Mutating a minibinder against a Turicimonas DNA repair protein

The target is methylated-DNA--[protein]-cysteine S-methyltransferase from Turicimonas, a type of enzyme that repairs DNA by moving alkyl groups from damaged bases onto its own cysteine. The site combines helical surface with neighbouring loops.

Target sequence: MIKLKKYFLAQGHELALGELDGKLCLSDWIYSKNIKKKAQTLAKTYKTSYQYTDTPLLNEAAKQLDQYFIGRRKVFELPLLLTGTEFQNQVWQMLQNIPYGELWSYKHLAARMGNPEKFRAVANANGKNPLPFIIPCHRVIANNGTLGGYSLGTELKQFLINMEFDAENYEFNLTGE

The binder has 63 residues and meets this site with two helices.

Starting sequence: SNKEILKILRKEQEKYWKKLAKVVMAIDDTGSSKRLKELRKERDEIIKVGAILFNAIKRVEAQ

Predicted structure:
Amino acid sequence: MIKLKKYFLAQGHELALGELDGKLCLSDWIYSKNIKKKAQTLAKTYKTSYQYTDTPLLNEAAKQLDQYFIGRRKVFELPLLLTGTEFQNQVWQMLQNIPYGELWSYKHLAARMGNPEKFRAVANANGKNPLPFIIPCHRVIANNGTLGGYSLGTELKQFLINMEFDAENYEFNLTGE
Amino acid sequence: SNKEILKILRKEQEKYWKKLAKVVMAIDDTGSSKRLKELRKERDEIIKVGAILFNAIKRVEAQ
């Protein structure tokens, strides 16, 4: 059974988290009307149901996300279940090699995966990331400077880039100041 | 008007993303540690400008 949690960050934004069998499988920005559809799709894939209930893992993931959004956490330490095609899972795994506060191009990410010409497919997979924030799809930018391929919208991507760049020196980042 | 200000700021935001992409691509391509240090400084300056621009857009939108 997939177990879901909704909660508010200190900044007032609502997040959703999901786990299956002790591994985190879903994170999302709750303002998206797609959270129910994402949970239903995931439940169908694993031939199970879902329910809203807290777990030790979901509470730990929420704690790490709280720390991340206030600039005190740079690395997530959570067990992950990646639910995608073999290619999508490879992209999401490679994304985890991008350090906090750094940026790669999609061309560079595709090259690191051994196939630099597949950067458009890599961008598509990046946009399908089921675990934004935790898997850092916001740390990759288009080769031509467009904002394509980010699952939670361009505004949030730019906020996360700014936050990670200047978490220590960006006095008004986290409060909207 | 706020609409006109936002149009100008969003056009500057497009220029910002193009500048950032160029420097990130150059960082990816360089093998020189001296050149890499210079490019990372340039990237950081671009990101600082981008953060100011983002906050300006948010202030105008809140009005």
């Amino acid at each position: 059974m997939i177990k879901l949690k909704k909660y508010f960050l200190a900044q007032g934004h609502e997040l959703a988290l999901g786990e299956l069998d002790g591994k985190l499988c879903l994170s999302d920005w709750i303002y998206s009307k797609n959270i129910k559809k994402k949970a239903q799709t995931l439940a169908k894939t694993y031939k199970t149901s879902y329910q809203y209930t807290d777990t030790p893992l979901l509470n730990e993931a929420a704690k790490q996300l709280d720390q991340y959004f206030i600039g005190r956490r740079k690395v997530f330490e959570l067990p992950l279940l990646l639910t995608g095609t073999e290619f999508q899972n490879q992209v999401w795994q490679m994304l985890q090699n991008i350090p906090y506060g750094e940026l790669w191009s999609y061309k560079h990410l595709a090259a690191r995966m051994g196939n630099p010409e597949k950067f458009r497919a890599v961008a598509n997979a990046n946009g399908k990331n089921p675990l934004p924030f935790i898997i850092p799809c916001h740390r990759v930018i288009a080769n031509n400077g467009t904002l394509g391929g980010y699952s939670l919208g361009t505004e949030l991507k730019q906020f996360l880039i700014n936050m990670e760049f200047d978490a220590e020196n960006y006095e008004f980042n986290l409060t909207g100041e | 008007s706020n609409k006109e200000i936002l149009k100008i700021l969003r056009k500057e935001q497009e220029k910002y993303w193009k500048k950032l992409a160029k420097v990130v691509m150059a960082i990816d391509d360089t093998g020189s540690s001296k050149r890499l240090k210079e490019l990372r400084k340039e990237r950081d300056e671009i990101i600082k400008v981008g953060a100011i621009l983002f906050n300006a857009i948010k202030r105008v939108e809140a009005q």

All structures and binding outcomes here are computed predictions, with none measured experimentally. Each candidate is made from the current lead, initially the starting design, and its mutations are kept only if it takes the lead. Residues numbered above 100 belong to the target.

Is the candidate with p.Lys18Arg, p.Ala21Pro and p.Asn55His a predicted improvement over the starting design? No, it is a large step backward, with no reliable placement on the target. Binder Lys18 and Ala21 originally graze the target loop around Asn144, and Asn55 hydrogen-bonds to Tyr170. Proline may disrupt the first helix, though the mutations are not tested separately.

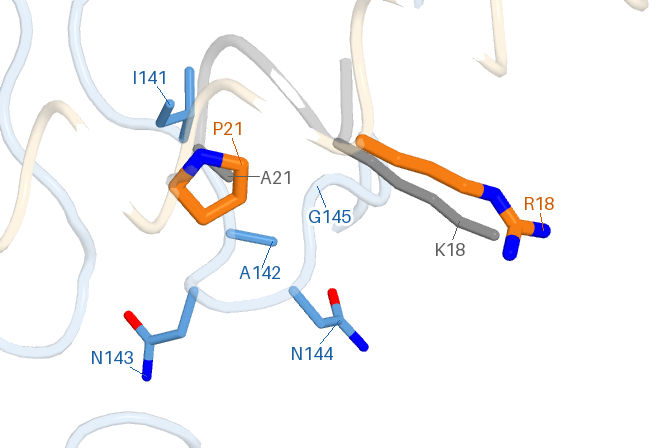
Mutations p.Ala21Pro and p.Lys18Arg overlaid on the earlier pose beside target Ile141 to Gly145, with old side chains gray, new ones orange and target residues blue. Only one of the repeated predictions is pictured each time, with dashes for its possible hydrogen bonds; the text goes by what most predictions agree on, which may be fewer bonds.

Relative to the current lead, would p.Ile47Ala be expected to raise or lower binding? Lower it, most likely by a lot. Ile47, on the binder's second helix, rests against target Phe165, and with alanine no convincing complex forms. A lone methyl group probably cannot cover that aromatic ring.

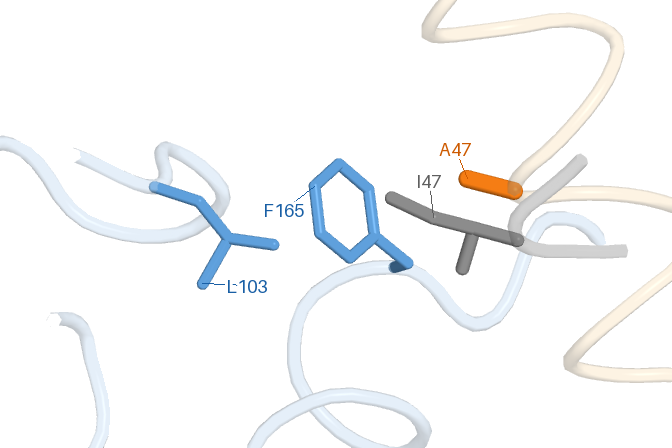
Mutation p.Ile47Ala with target Leu103 and Phe165.

Does p.Tyr16Arg improve predicted binding? No, it declines. Tyr16, on the first helix, lies against target Gln158, whereas arginine finds no lasting partner. Binder Lys48 also loses contact with Phe165. A flat ring seems to suit this spot better than a flexible, charged chain.

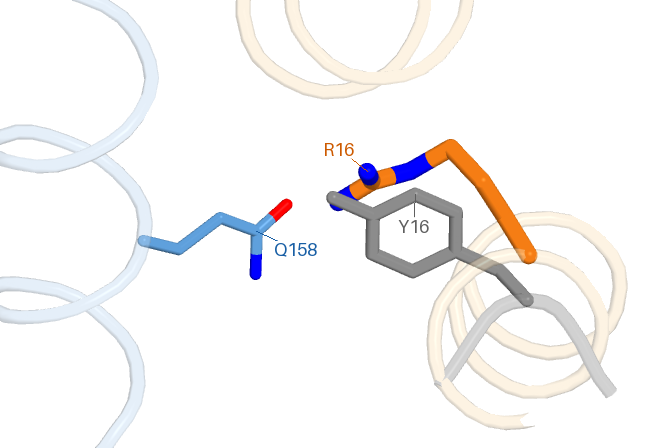
Mutation p.Tyr16Arg with target Gln158.

Is p.Asp28Thr an improvement in modelled binding? No, it is a major setback. Binder Asp28 hydrogen-bonds to target Ser105 and leans on His108, while the threonine candidate cannot be placed with confidence. Threonine is neutral and branches close to the backbone, so it may lack the reach or charge this polar patch favors.

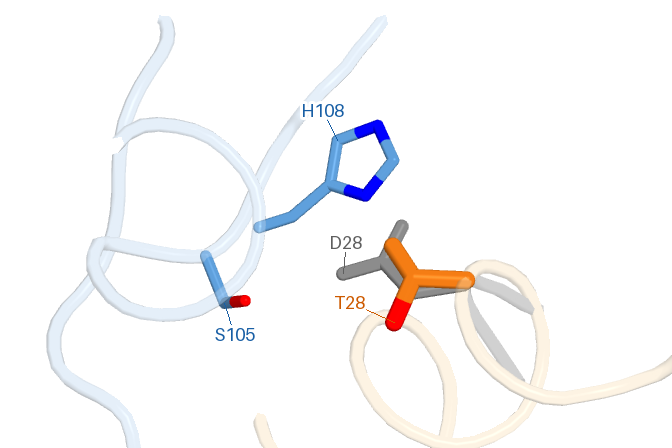
Mutation p.Asp28Thr overlaid on the earlier pose, with target Ser105 and His108.

Would p.Gln13Asn be expected to raise or lower binding? Raise it, most likely, and this candidate becomes the current lead. Gln13, on the first helix, only brushes target Gln158, but asparagine hydrogen-bonds to it. Shortening the side chain by one carbon apparently positions the same amide group better.

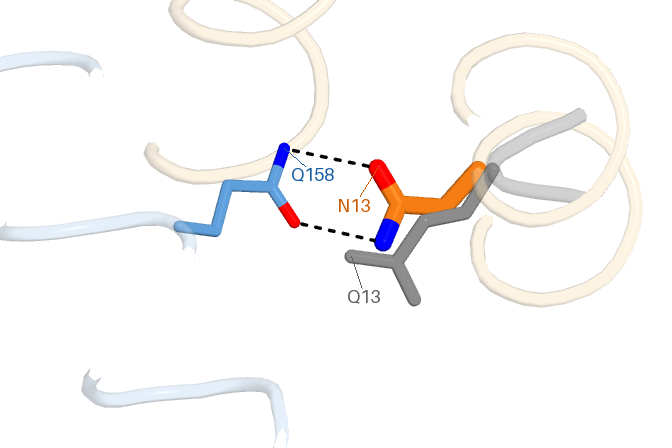
Mutation p.Gln13Asn with target Gln158.

Compared with the current lead, do p.Met25Gln and p.Phe54Trp improve predicted binding? No, it falls sharply. Binder position 25 trades packing against target Ser105 and Asn143 for a hydrogen bond to Ser105. Tryptophan at 54 keeps Gln158, Phe159 and Phe172 but loses Glu155. Either loss of packing could outweigh the new bond.

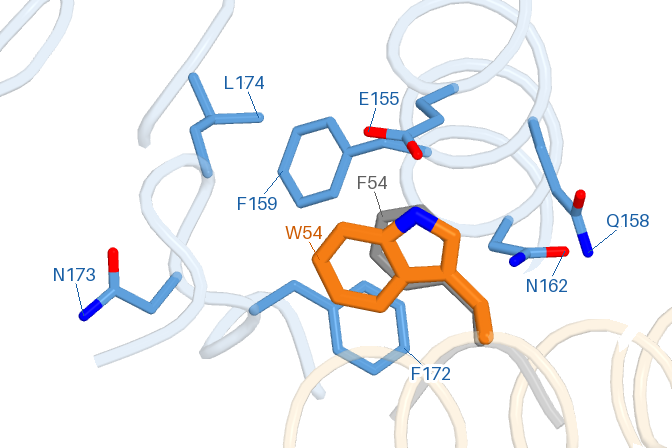
Mutation p.Phe54Trp with target residues including Glu155, Gln158, Phe159 and Phe172.

Is the pairing of p.Ala51Leu and p.Phe54Ser a predicted improvement? No, it is far worse, leaving no dependable bound arrangement. In the current lead, Ala51 fits against target Asn162 and Tyr170, and Phe54 covers Glu155, Gln158, Phe159 and Phe172. Leucine may crowd the first spot, while serine may leave the second bare.

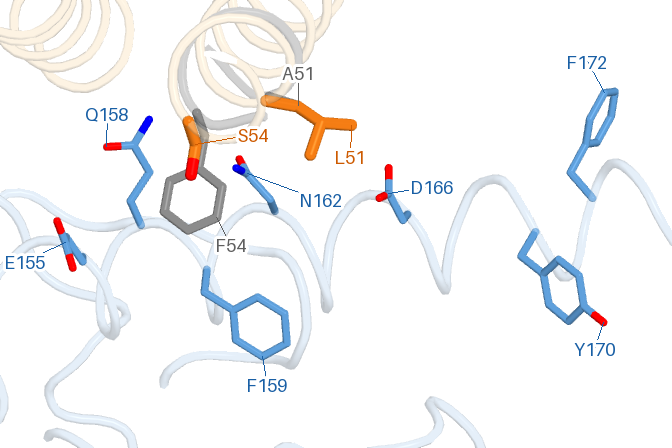
Mutations p.Phe54Ser and p.Ala51Leu with target residues including Gln158, Phe159, Asn162 and Tyr170.

Would p.Asn13Leu, p.Leu20Met and p.Arg43Thr together raise or lower expected binding? Lower it greatly, with no trustworthy pose. Leucine cannot reproduce the hydrogen bond from binder Asn13 to target Gln158. The other mutations alter Leu20, which sits against Leu103, and Arg43, which skims Gly101 and Glu102, so the cause remains open.

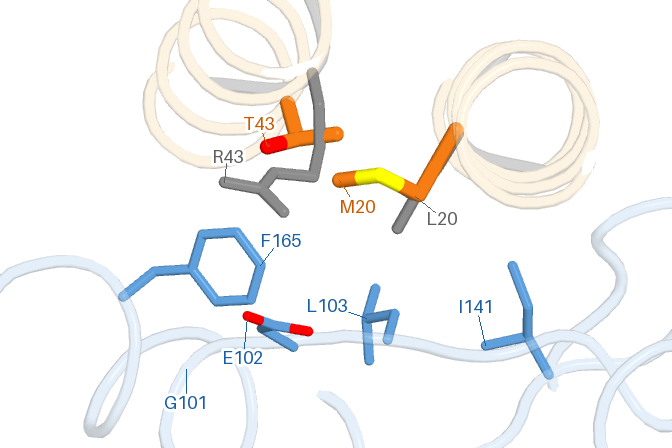
Mutations p.Leu20Met and p.Arg43Thr with target Gly101, Glu102, Leu103, Ile141 and Phe165.

Does the candidate with p.Lys58Ile and p.Glu61Asp have better predicted binding? No, it has declined. Aspartate at binder position 61 relieves a close approach to the like-charged target Glu155. However, Lys58 gives up its salt bridge to Glu155 and its hydrogen bond to the Leu174 backbone, with isoleucine touching Thr175 and Gly176 instead. Those polar losses plausibly outweigh the relief.

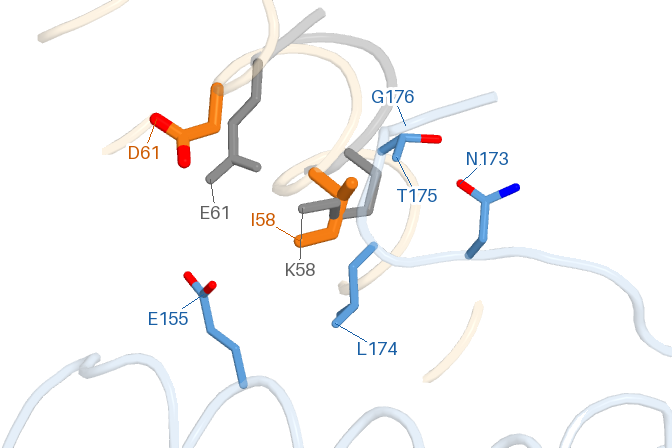
Mutations p.Lys58Ile and p.Glu61Asp with target Glu155 and Asn173 to Gly176.

Are p.Trp17Leu, p.Val24Ile and p.Asn55Leu a modelled improvement? No, they are a long step backward, and the binder's position becomes uncertain. Its Trp17 had spanned target Leu147, Lys157, Gln158 and Ile161, Val24 had nestled among Leu103, Trp104, Ser105 and Ile141, and Asn55 had grazed Tyr170 and Phe172. Lost ring surface at 17 or crowding at 24 could be responsible.

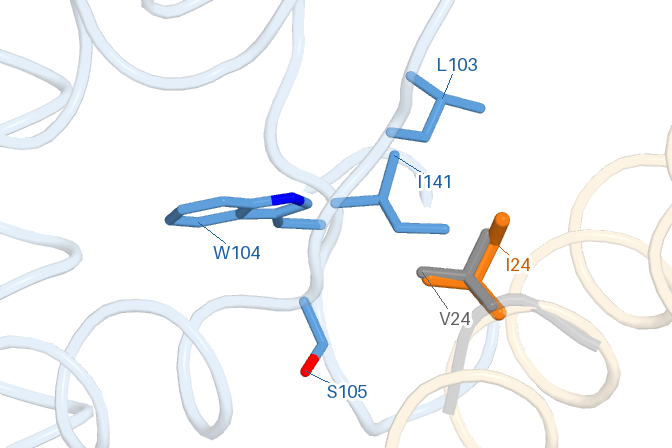
Mutation p.Val24Ile with target Leu103, Trp104, Ser105 and Ile141.

Would p.Ile47Thr be expected to strengthen or weaken binding? Weaken it severely, with no settled complex. Threonine branches like isoleucine but is smaller and polar. Taken with the alanine result, this suggests that target Phe165 needs a sizeable nonpolar partner.

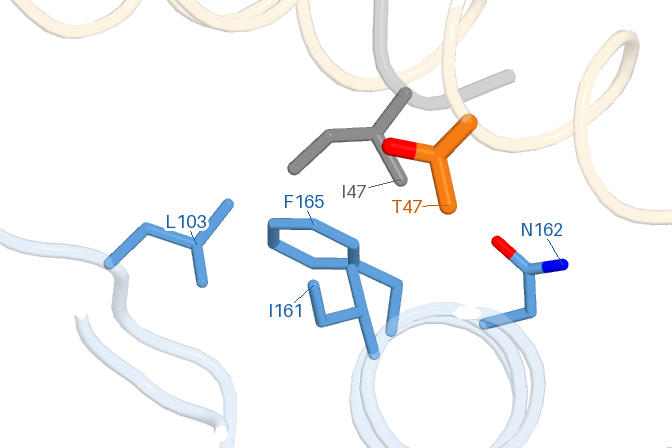
Mutation p.Ile47Thr with target Leu103, Ile161, Asn162 and Phe165.

Do p.Tyr16Phe and p.Asp28Glu improve computed binding? Yes, and both pass into the current lead. Binder Phe16 still lies against target Gln158, so that contact needs no hydroxyl. Glu28 retains aspartate's hydrogen bonds to the Ser105 side chain and backbone, along with the His108 contact, and Trp17 gains Gly145. Such similar contacts do not reveal which mutation helps.

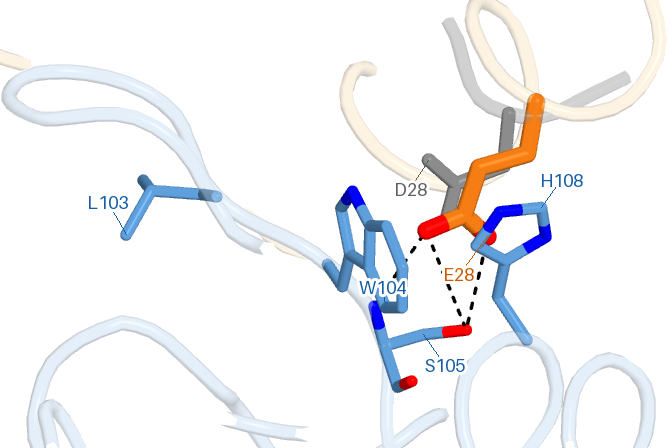
Mutation p.Asp28Glu with target Leu103, Trp104, Ser105 and His108.

Is the candidate with p.Val24Ala and p.Asp44Phe a predicted advance? No, it is much worse and has no reliable pose. Alanine probably underfills the space binder Val24 occupies against target Leu103, Trp104 and Ile141. On the second helix, a bulky ring may not fit where Asp44 meets Phe165.

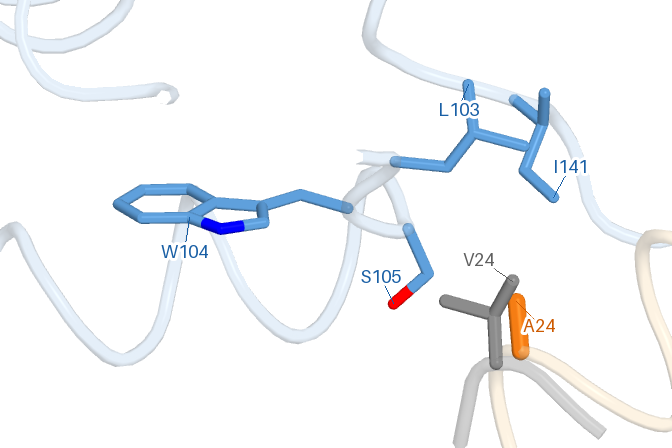
Mutation p.Val24Ala with target Leu103, Trp104, Ser105 and Ile141.

Would p.Arg10Pro with p.Asn13Glu raise or lower predicted binding? Lower it substantially. Binder position 10 has no stable target contact either way, but proline could distort the first helix. Glu13 loses the hydrogen bond to target Gln158 and merely skims Thr154, while Leu20 slips off Ile141.

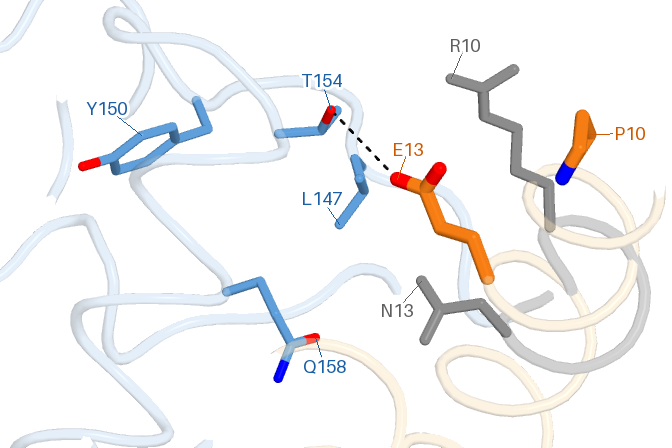
Mutations p.Asn13Glu and p.Arg10Pro with target Leu147, Tyr150, Thr154 and Gln158.

Do p.Glu28Asp, p.Ile47Met and p.Ala51Ser improve modelled binding? No, it drops steeply. Binder Asp28 loses the hydrogen bond to the target Ser105 backbone, and Ser51 only brushes Asn162, where alanine had packed. Met47 keeps Phe165 and adds Ile161, yet Gln158 loses both its Phe16 contact and its hydrogen bond to the binder's Gly50 backbone. Together, these modest substitutions may shift how the helices sit.

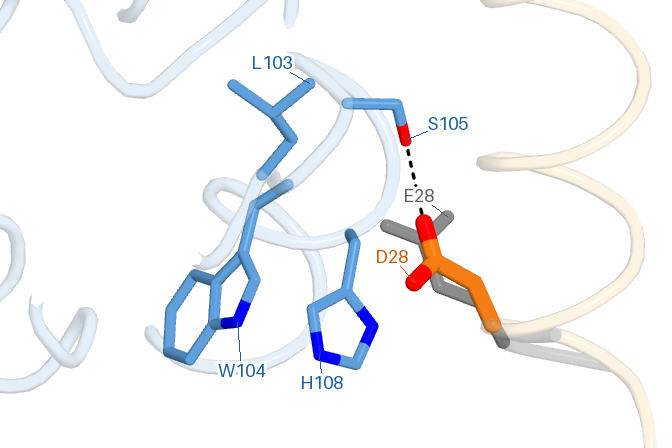
Mutation p.Glu28Asp with target Leu103, Trp104, Ser105 and His108.

Is the combination of p.Lys37Glu, p.Lys48Ala and p.Glu61Gln a predicted improvement? Yes, and it becomes the current lead. Neutral Gln61 plausibly eases repulsion from target Glu155, while position 37 has no lasting target contact before or after. The second helix also changes its grip: positions 44 and 48 leave Phe165 as Arg43 arrives, Ala51 leaves Asn162, and Asn55 meets Asn169 and hydrogen-bonds to the Tyr170 backbone. No single mutation can take the credit.

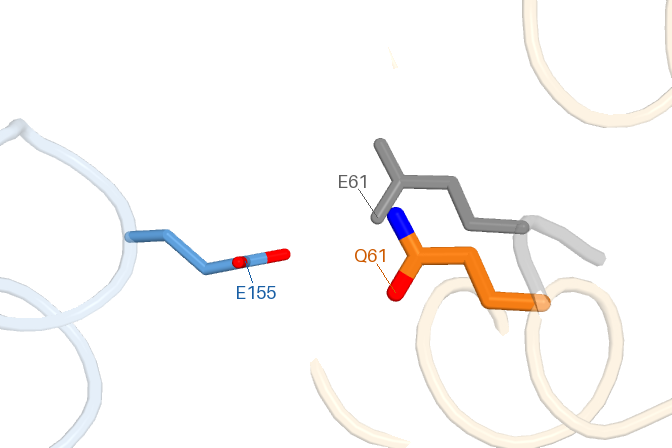
Mutation p.Glu61Gln with target Glu155.

Would p.Ala21Arg and p.Arg43Gly be expected to raise or lower binding? Lower it drastically, leaving no convincing placement. Binder Ala21 lightly touches the target loop from Ile141 to Gly145, where arginine may lack room. Glycine removes the Arg43 side chain from Phe165 and may also loosen the second helix.

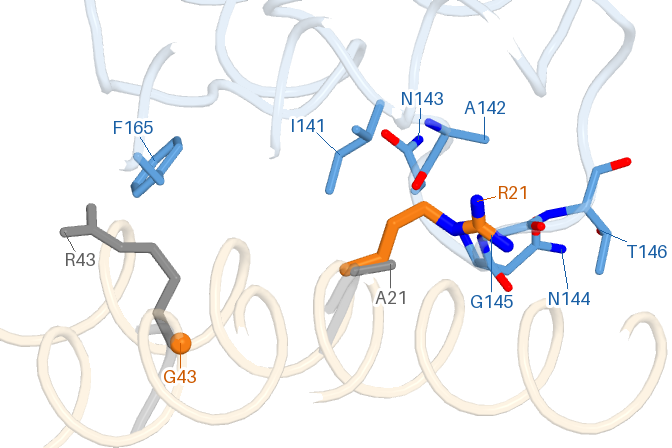
Mutations p.Ala21Arg and p.Arg43Gly overlaid on the earlier pose, with target Ile141 to Thr146 and Phe165.

Does p.Arg40Tyr improve predicted binding? No, it declines heavily. Binder Arg40 only grazes target Glu102, and tyrosine makes no consistent contact. Further along, Arg43 loses Phe165 and Asn55 loses Asn169 and Tyr170, while Asp44 and Ala51 regain their earlier partners. Positive charge near Glu102 may help seat the helix, but so faint a contact hardly explains the size of the drop.

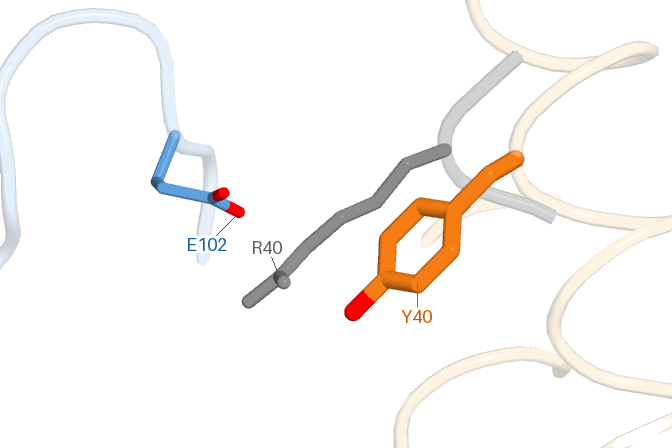
Mutation p.Arg40Tyr with target Glu102.

Is the candidate with p.Lys18Ser, p.Arg43Lys and p.Arg59Lys a computed improvement? No, it falls far behind. Binder position 18 stays at the fringe of the interface, but Lys43 loses target Phe165 and Lys59 loses Tyr170. Asn55 again lets go of Asn169 and Tyr170, and Leu20 of Ile141. Since lysine preserves the charge, arginine's reach and flat end group may be what suits those aromatic rings.

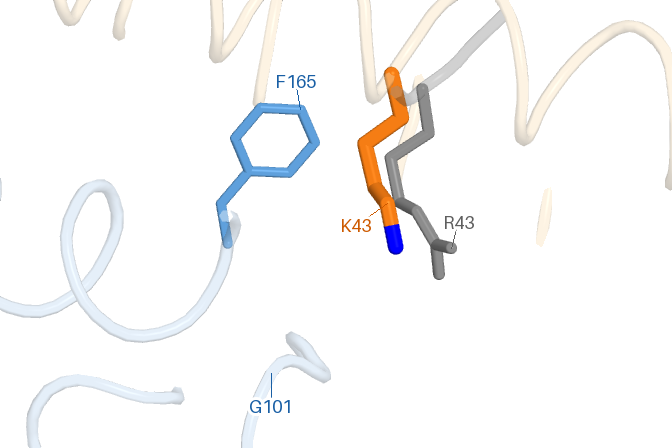
Mutation p.Arg43Lys with target Gly101 and Phe165.

The best design overall carries p.Gln13Asn, p.Tyr16Phe, p.Asp28Glu, p.Lys37Glu, p.Lys48Ala and p.Glu61Gln. It is predicted to bind far better than the starting design, through a confidently modelled interface.

Final sequence: SNKEILKILRKENEKFWKKLAKVVMAIEDTGSSKRLEELRKERDEIIAVGAILFNAIKRVQAQ

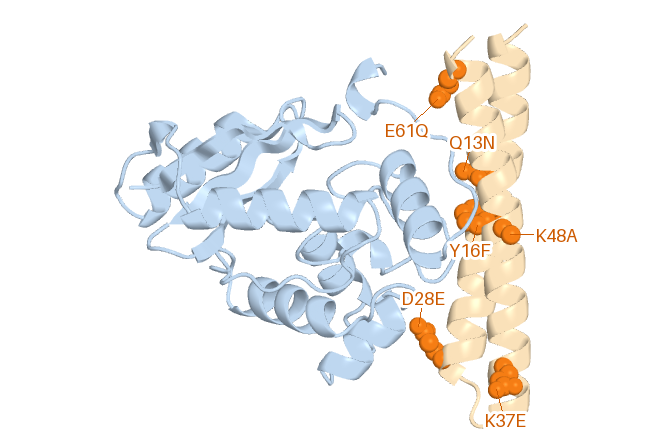
The final complex, with the target pale blue, the binder pale orange and side chains that differ from the start as orange spheres.

On the binder's first helix, the predictions favor asparagine at 13 and an aromatic ring at 16 against target Gln158, plus a carboxylate at 28 against Ser105 and His108. Between them, Trp17 covers target Lys157, Gln158 and Ile161, Leu20 and Val24 fill the nonpolar patch at Leu103 and Ile141, and Met25 lies against Ser105 and Asn143.

On the second helix, they favor isoleucine at 47 against target Phe165, small residues at 50 and 51, Phe54 against Phe159, Asn55 by Tyr170, and arginines at 40, 43 and 59. Target Glu155 appears best served by lysine at 58 and a neutral residue at 61.

Single mutations support the preferences at binder positions 13, 16, 28, 40 and 47, while the rest are inferred from contacts and combined changes. The predictions argue against proline within the first helix, shrinking the nonpolar anchors, enlarging residues at 21, 24 or 51, and giving up the salt bridge to target Glu155.